# Reading a minibinder interface on a MoaD/ThiS family protein

The binder covers a patch of β-sheet, along with neighbouring loops and a bit of helix, on a MoaD/ThiS family protein from Alphaproteobacteria. Aromatic and aliphatic side chains lie beside small polar ones on this surface, and the 70-residue minibinder meets them with two helices.

Target sequence: MPRIRFTSNLARHLAAPELTAEGGTVREALDDALADEALLRSYVLDEQGRLRRHVTIFLDGAMITDRRGLSDAVTRDTEIYVLQALSGG

Starting binder: SKEERLKKIIKDFENQMKEHFDIMMKMIKKVIEEGKNAEERVEQRIKDFLPIFKIIIDDHAGKLEDVLNQ

The two are predicted to dock like this:
């Protein structure tokens, strides 16, 4: 299962800084991992399911290419990092 | 107090910069271990993180200015 790690500003809403998920794309993995994490989901995705402006996602060290659709492929060995830099205002 | 607020802002800045720097370095180390096109891939990792560092810096600079102008 792909592993999803969050930076500390996001992870403070979790018992641990890492979740695991199922899915073949970034969107599927996020939807699965955040299904029971409504507050964290709201910090990562907006009401339309789009990635919030100050949130960045890396897959195995490379930034995702489809920020709107979150369609980048993930596998069972993929390390997903979800980084929140603080809002610029 | 102003001093307490300044200390908190500076500590958070240190923590945020260190956390993101450590993540970037972990990703860079993996690129070097893999070896393929390492120079170009390291450059791209740094370029990906530059706007993230800028956001952290600008956010904390703004918070510091706010405290100092009170």
């Amino acid at each position: 299962m792909p592993r999803i790690r969050f930076t500390s500003n996001l992870a403070r809403h979790l018992a641990a800084p890492e979740l695991t998920a199922e899915g073949g794309t970034v969107r599927e993995a996020l939807d699965d991992a955040l299904a029971d994490e409504a507050l964290l989901r709201s910090y990562v995705l907006d009401e339309q399911g789009r990635l919030r402006r100050h949130v960045t996602i890396f897959l195995d060290g490379a930034m995702i290419t489809d920020r709107r659709g979150l369609s980048d492929a993930v596998t069972r060995d993929t390390e997903i990092y979800v980084l929140q830099a603080l809002s610029g205002g | 107090s102003k001093e307490e607020r300044l200390k908190k802002i500076i500590k958070d800045f240190e923590n945020q910069m260190k956390e993101h720097f450590d993540i970037m370095m972990k990703m860079i180390k993996k690129v070097i271990e893999e070896g393929k096109n390492a120079e170009e891939r390291v450059e791209q990792r740094i370029k990906d993180f530059l706007p993230i560092f800028k956001i952290i810096i600008d956010d904390h600079a703004g918070k510091l200015e706010d405290v100092l102008n009170q």

All structures and changes in binding described here come from a computational model, not from measurement. Each candidate is made from the running best and compared with it.

## 1. Arg45Ile

Arg45Ile, in helix 2, gives a better predicted binder. Arginine lies against target Gly61 and Ala62 and hydrogen-bonds to the Gly61 backbone, whereas isoleucine only grazes Gly61. Elsewhere, binder Lys30 gains a salt bridge to target Glu79, while hydrogen bonds to target Asn9 and Tyr81 disappear. The benefit may therefore be indirect. Ile45 is carried forward.

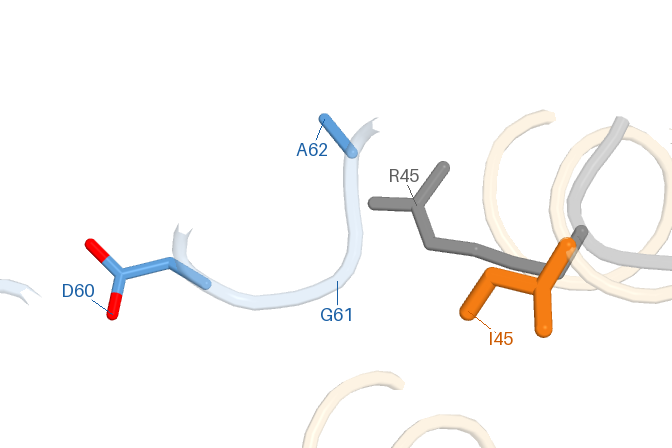
Arg45Ile near target Asp60, Gly61 and Ala62, with the old side chain gray, the new one orange and target residues blue. In every panel, a dashed line is a polar contact in that particular model; the discussion ignores those that don't recur across predictions.

## 2. Ile23Phe, Arg41Pro and Ile52Val

Combining Ile23Phe, Arg41Pro and Ile52Val makes a far poorer predicted binder, with no reliable placement on the target. In the running best, Ile23 touches target Tyr81 and Leu83, Ile52 meets target Thr56 and Phe58, and Arg41 hardly participates. Proline may disrupt helix 2, but the three effects cannot be separated.

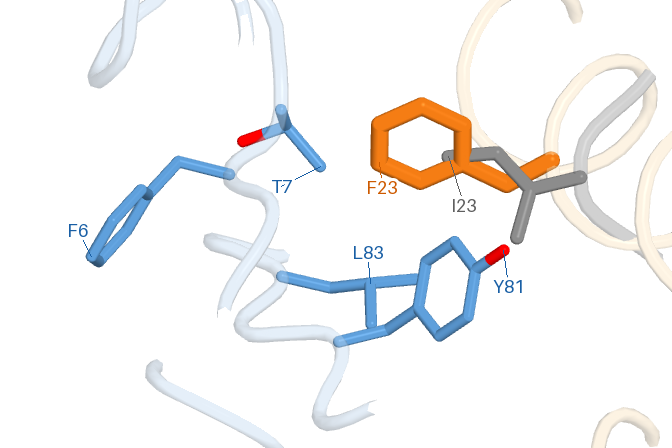
Ile23Phe beside target Phe6, Thr7, Tyr81 and Leu83.

## 3. Glu19Arg, Lys30Arg and Ile52Val

With Glu19Arg, Lys30Arg and Ile52Val, the candidate is a far poorer predicted binder, and its docking is uncertain. Binder Glu19 normally hydrogen-bonds to both the backbone and side chain of target Ser8, a role that arginine probably fills badly. However, Ile52Val also appears in the previous candidate and could contribute to both losses.

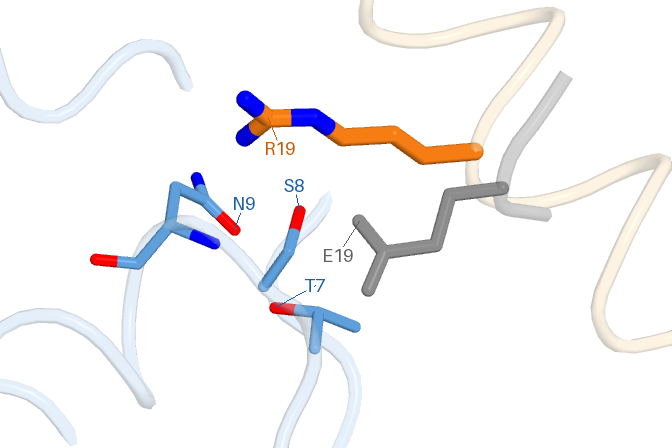
Glu19Arg beside target Thr7, Ser8 and Asn9.

## 4. Gln16Met

Gln16Met, in helix 1, yields a better predicted binder. Glutamine only brushes the target, while methionine settles against its Asn9, Ala85 and Leu86. Binder His20 also gains a hydrogen bond to the target's Gln84 backbone. A flexible, nonpolar side chain seems well suited to this partly hydrophobic edge, and Met16 joins the running best.

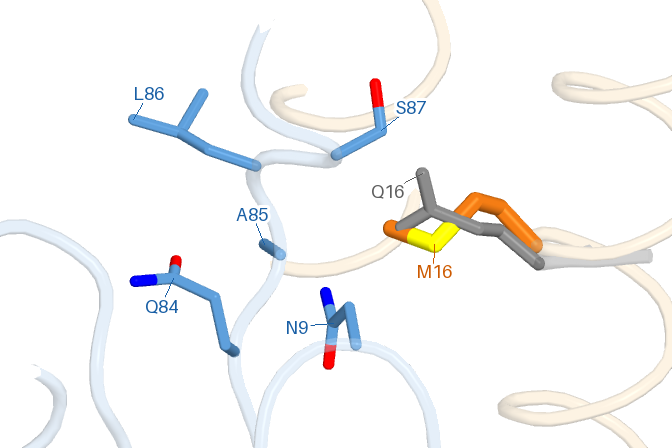
Gln16Met among target Asn9, Gln84, Ala85, Leu86 and Ser87.

## 5. His20Asn

The His20Asn candidate is a poorer predicted binder. From helix 1, histidine rests on target Thr7 and Leu83 and bonds to the Gln84 backbone. Asparagine loses that bond and most of the packing, which suggests that it is too short to reach.

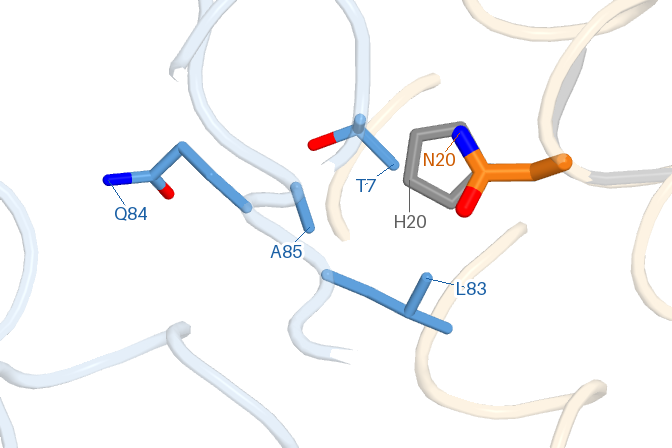
His20Asn facing target Thr7, Leu83, Gln84 and Ala85.

## 6. Ile23Gln

Ile23Gln, in helix 1, produces a far poorer predicted binder. Both side chains lie against target Tyr81, so the contacts alone do not explain the drop. One possibility is that the amide gives up water without finding a hydrogen-bond partner.

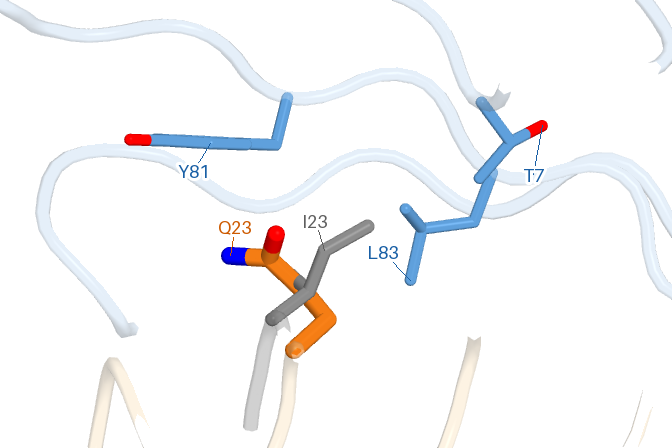
Ile23Gln near target Thr7, Tyr81 and Leu83.

## 7. Lys26Glu, Met27Phe and Lys30Asn

Together, Lys26Glu, Met27Phe and Lys30Asn in helix 1 make a better predicted binder. Glu26 replaces a positive charge close to target Arg5 and hydrogen-bonds to target Tyr81. Phe27 keeps methionine's contacts with target Phe58, Gly61 and Tyr81, while Asn30 gives up the salt bridge to target Glu79. Reduced repulsion and aromatic packing are both plausible causes. All three mutations are carried forward.

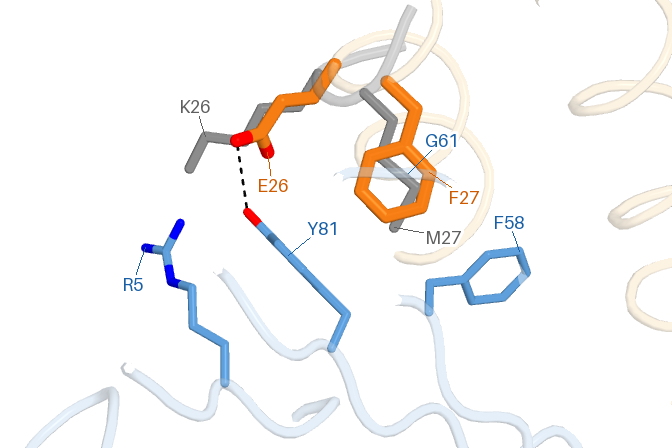
Met27Phe and Lys26Glu with target Arg5, Phe58, Gly61 and Tyr81.

## 8. His20Phe, Glu26Lys and Asp59Glu

His20Phe, Glu26Lys and Asp59Glu leave predicted binding about the same. Phe20 trades the hydrogen bond to target Gln84 for broader packing, and Lys26 touches target Tyr81 without bonding to it. Glu59 preserves aspartate's hydrogen bonds to target Ser87. Gains and losses may cancel, and the running best stays as it is.

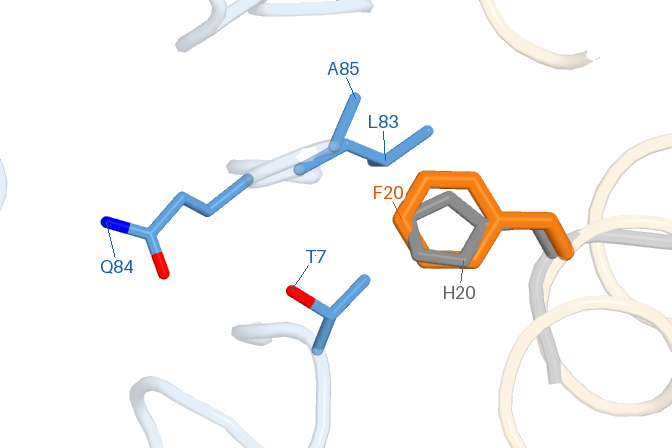
His20Phe facing target Thr7, Leu83, Gln84 and Ala85.

## 9. Asp59Trp

Asp59Trp, in helix 2, makes a far poorer predicted binder. Aspartate touches target Leu86 and hydrogen-bonds to both the side chain and backbone of target Ser87. Tryptophan loses the backbone bond. Binder Lys63 also loses its bond to Ser87, and binder Met16 its contact with target Asn9. The bulky ring probably disturbs a compact polar network.

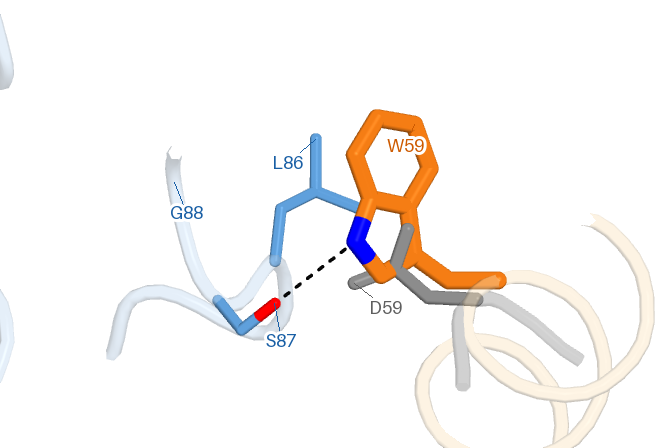
Asp59Trp alongside target Leu86, Ser87 and Gly88.

## 10. Phe49Ile

With Phe49Ile in helix 2, the design is a poorer predicted binder. Phenylalanine spans target Phe58 and Leu83, but isoleucine reaches only Phe58. Hydrophobic character alone appears insufficient where a side chain has two strands to bridge.

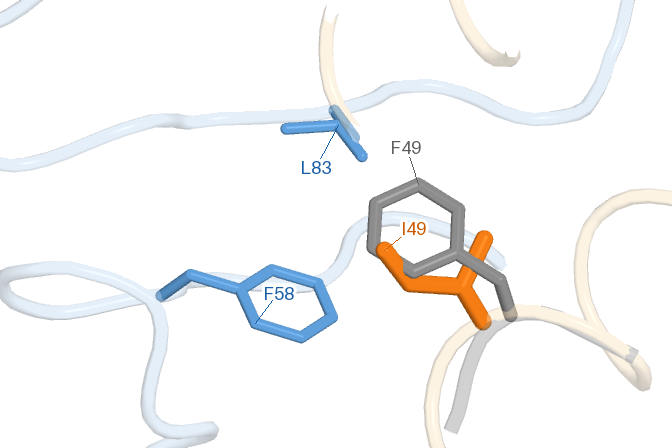
Phe49Ile opposite target Phe58 and Leu83.

## 11. Ile56Val

Ile56Val gives a comparable predicted binder. Either side chain reaches target Ala85 from helix 2, so isoleucine's extra carbon seems to add little. The running best retains Ile56.

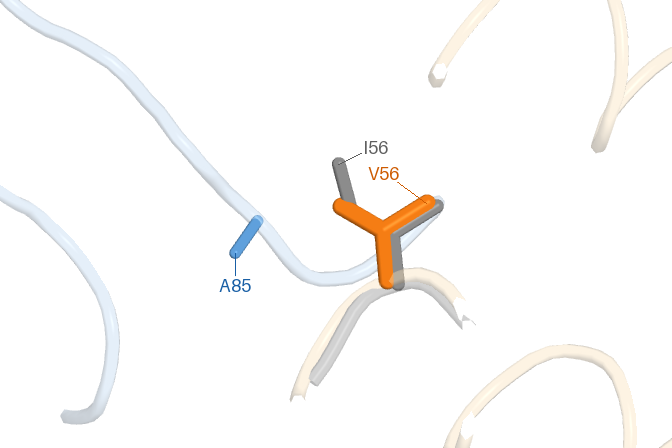
Ile56Val next to target Ala85.

## 12. Phe27Leu

Phe27Leu results in a poorer predicted binder. Leucine still meets target Phe58 and Tyr81 but no longer covers target Gly61. Glycine leaves its backbone accessible, and a broad, flat ring may lie on that surface better than a branched chain.

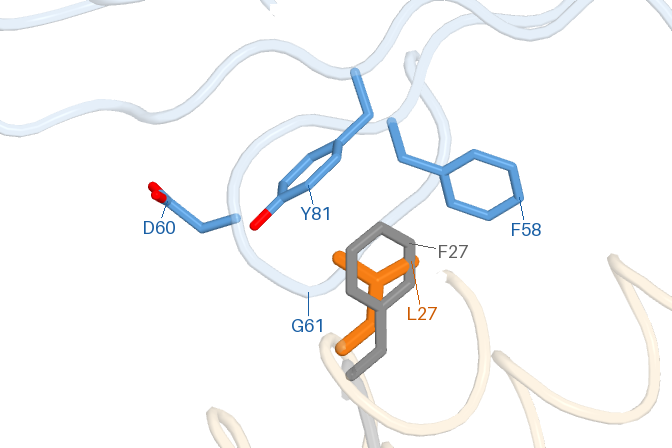
Phe27Leu among target Phe58, Asp60, Gly61 and Tyr81.

## 13. His20Glu, Phe27Leu and Asp48Ser

The candidate carrying His20Glu, Phe27Leu and Asp48Ser is a far poorer predicted binder, with no trustworthy model of the complex. Phe27Leu already carries a cost alone. A charge near target Leu83 at position 20, or less packing against target Phe58 and Met63 at position 48, may deepen the loss.

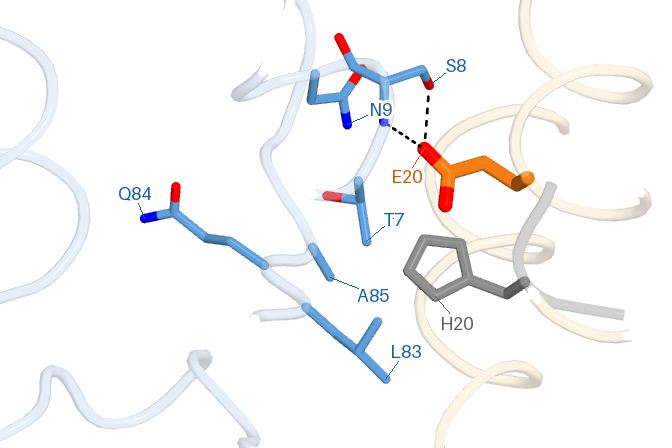
His20Glu near target Thr7, Ser8, Asn9, Leu83, Gln84 and Ala85.

## 14. Met16Tyr

Met16Tyr makes a poorer predicted binder. Tyrosine adds hydrogen bonds to target Asn9 and the Gln84 backbone, but touches target Ser87 in place of Leu86. Meanwhile, binder His20 loses its own bond to Gln84, and binder Ile23 loses contact with target Leu83. The new interactions seem to come at the expense of the neighbours.

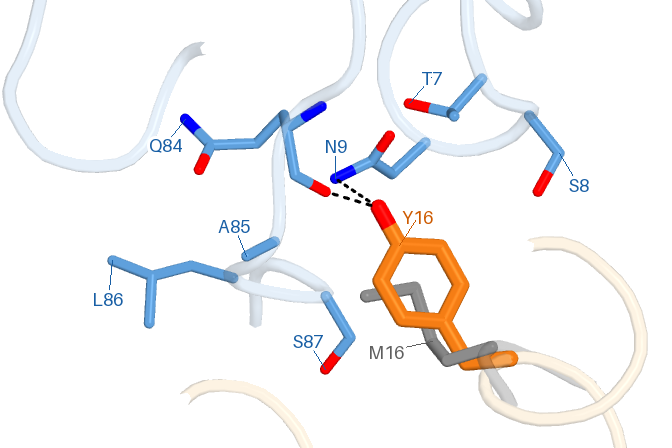
Met16Tyr with target Thr7 to Asn9 and Gln84 to Ser87.

## 15. Lys63Gln

Lys63Gln, in helix 2, leaves predicted binding essentially unchanged. Glutamine hydrogen-bonds to target Ser87 just as lysine does, suggesting that the positive charge is dispensable. The mutation is not carried forward.

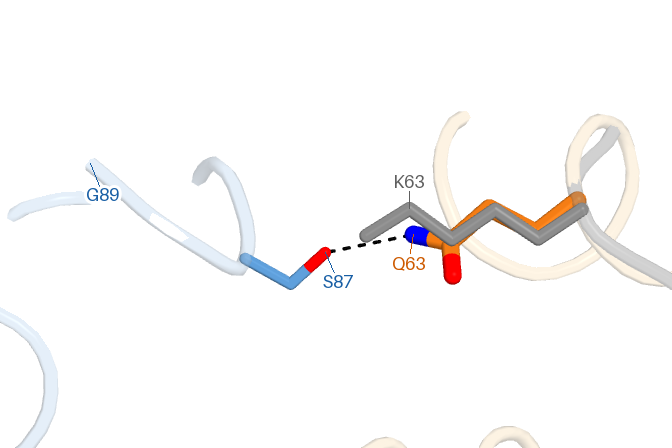
Lys63Gln beside target Ser87 and Gly89.

## 16. Asp48Phe

Asp48Phe, in helix 2, gives a far poorer predicted binder that cannot be placed with confidence. Aspartate lies against target Phe58 and Met63. Although those neighbours are hydrophobic, there may be no room for a ring; without a dependable structure, this remains a guess.

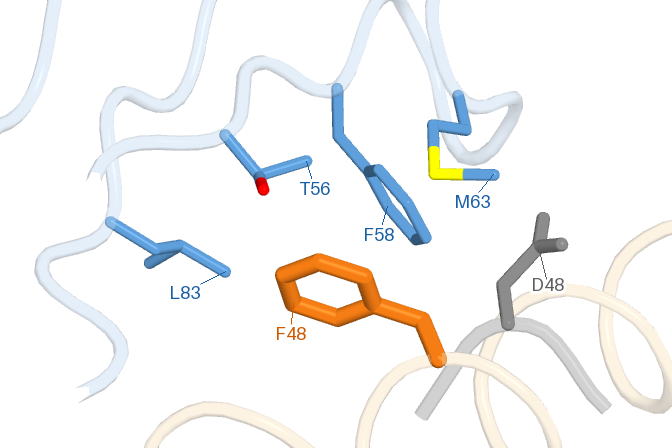
Asp48Phe near target Thr56, Phe58, Met63 and Leu83.

## 17. Phe27Asn

After Phe27Asn, the design is a far poorer predicted binder, and its position on the target is unresolved. A small amide presumably cannot replace the ring's packing on target Phe58, Gly61 and Tyr81. Taken with the milder loss for leucine, this points to a need for both size and nonpolar character.

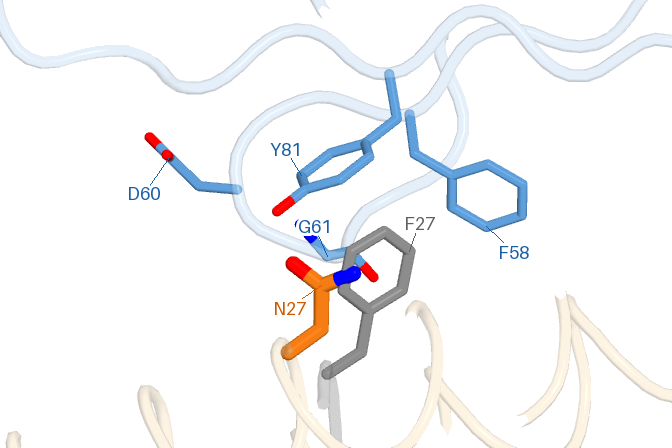
Phe27Asn among target Phe58, Asp60, Gly61 and Tyr81.

## 18. His20Tyr, Phe27Leu and Asp59Ile

His20Tyr, Phe27Leu and Asp59Ile together yield a far poorer predicted binder, with no dependable bound structure. Isoleucine cannot make aspartate's side-chain hydrogen bonds to target Ser87, and tyrosine may crowd target Thr7 and Leu83. Either could add to the cost of Phe27Leu, but neither is tested alone.

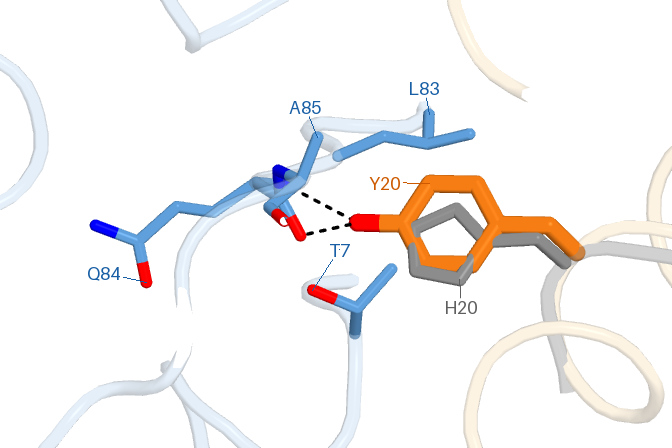
His20Tyr facing target Thr7, Leu83, Gln84 and Ala85.

## 19. Met16Phe

Met16Phe produces a poorer predicted binder. Phenylalanine keeps methionine's partners and adds target Ser87, yet binder His20 loses its bond to target Gln84 and binder Ile23 its contact with target Leu83. Tyrosine brings the same losses, so a rigid ring here probably shifts how helix 1 sits.

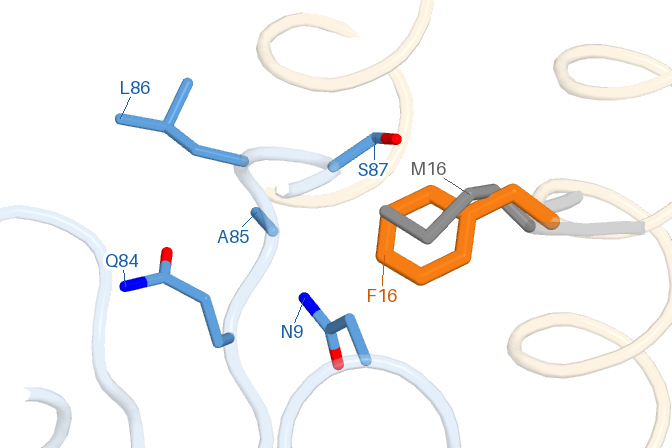
Met16Phe among target Asn9, Gln84, Ala85, Leu86 and Ser87.

## What this target wants from a binder

The best design overall is candidate 7, which carries Gln16Met, Lys26Glu, Met27Phe, Lys30Asn and Arg45Ile. It is a far better predicted binder than the start, and its interface is modelled with confidence.

Final binder: SKEERLKKIIKDFENMMKEHFDIMMEFIKNVIEEGKNAEERVEQIIKDFLPIFKIIIDDHAGKLEDVLNQ

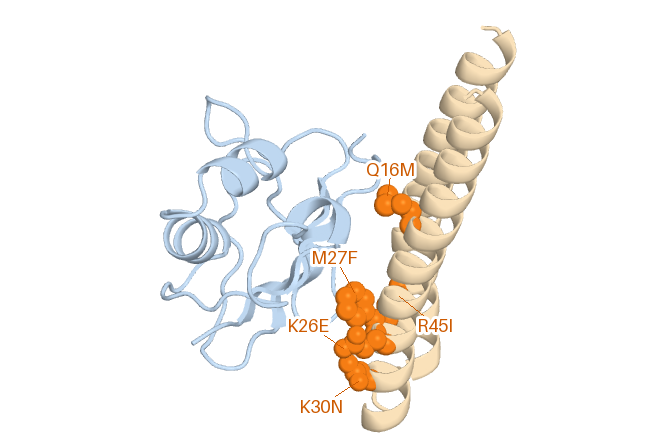
The final complex, with the target pale blue, the binder pale orange and side chains that differ from the start as orange spheres.

The predictions favor a hydrophobic centre, in which binder Ile23, Phe27, Phe49 and Ile52 cover target Phe58, Tyr81 and Leu83. Phenylalanine does better than the smaller replacements tested singly at binder positions 27 and 49, while position 56 accepts either isoleucine or valine. At position 16, flexible methionine is preferred to glutamine and to both aromatic residues tried.

Around that centre, the favored design uses polar side chains with the reach to form hydrogen bonds: binder Glu19 to target Ser8, His20 to the target's Gln84 backbone, Glu26 to target Tyr81, and Asp59 and Lys63 to target Ser87. Glutamine serves about as well at position 63, and the evidence for Glu19 and Glu26 comes only from combined mutations.

The predictions argue against polar amides at binder positions 23 and 27, a shortened side chain at 20, and bulky rings at 16, 48 and 59. An added contact is best judged together with what it displaces elsewhere.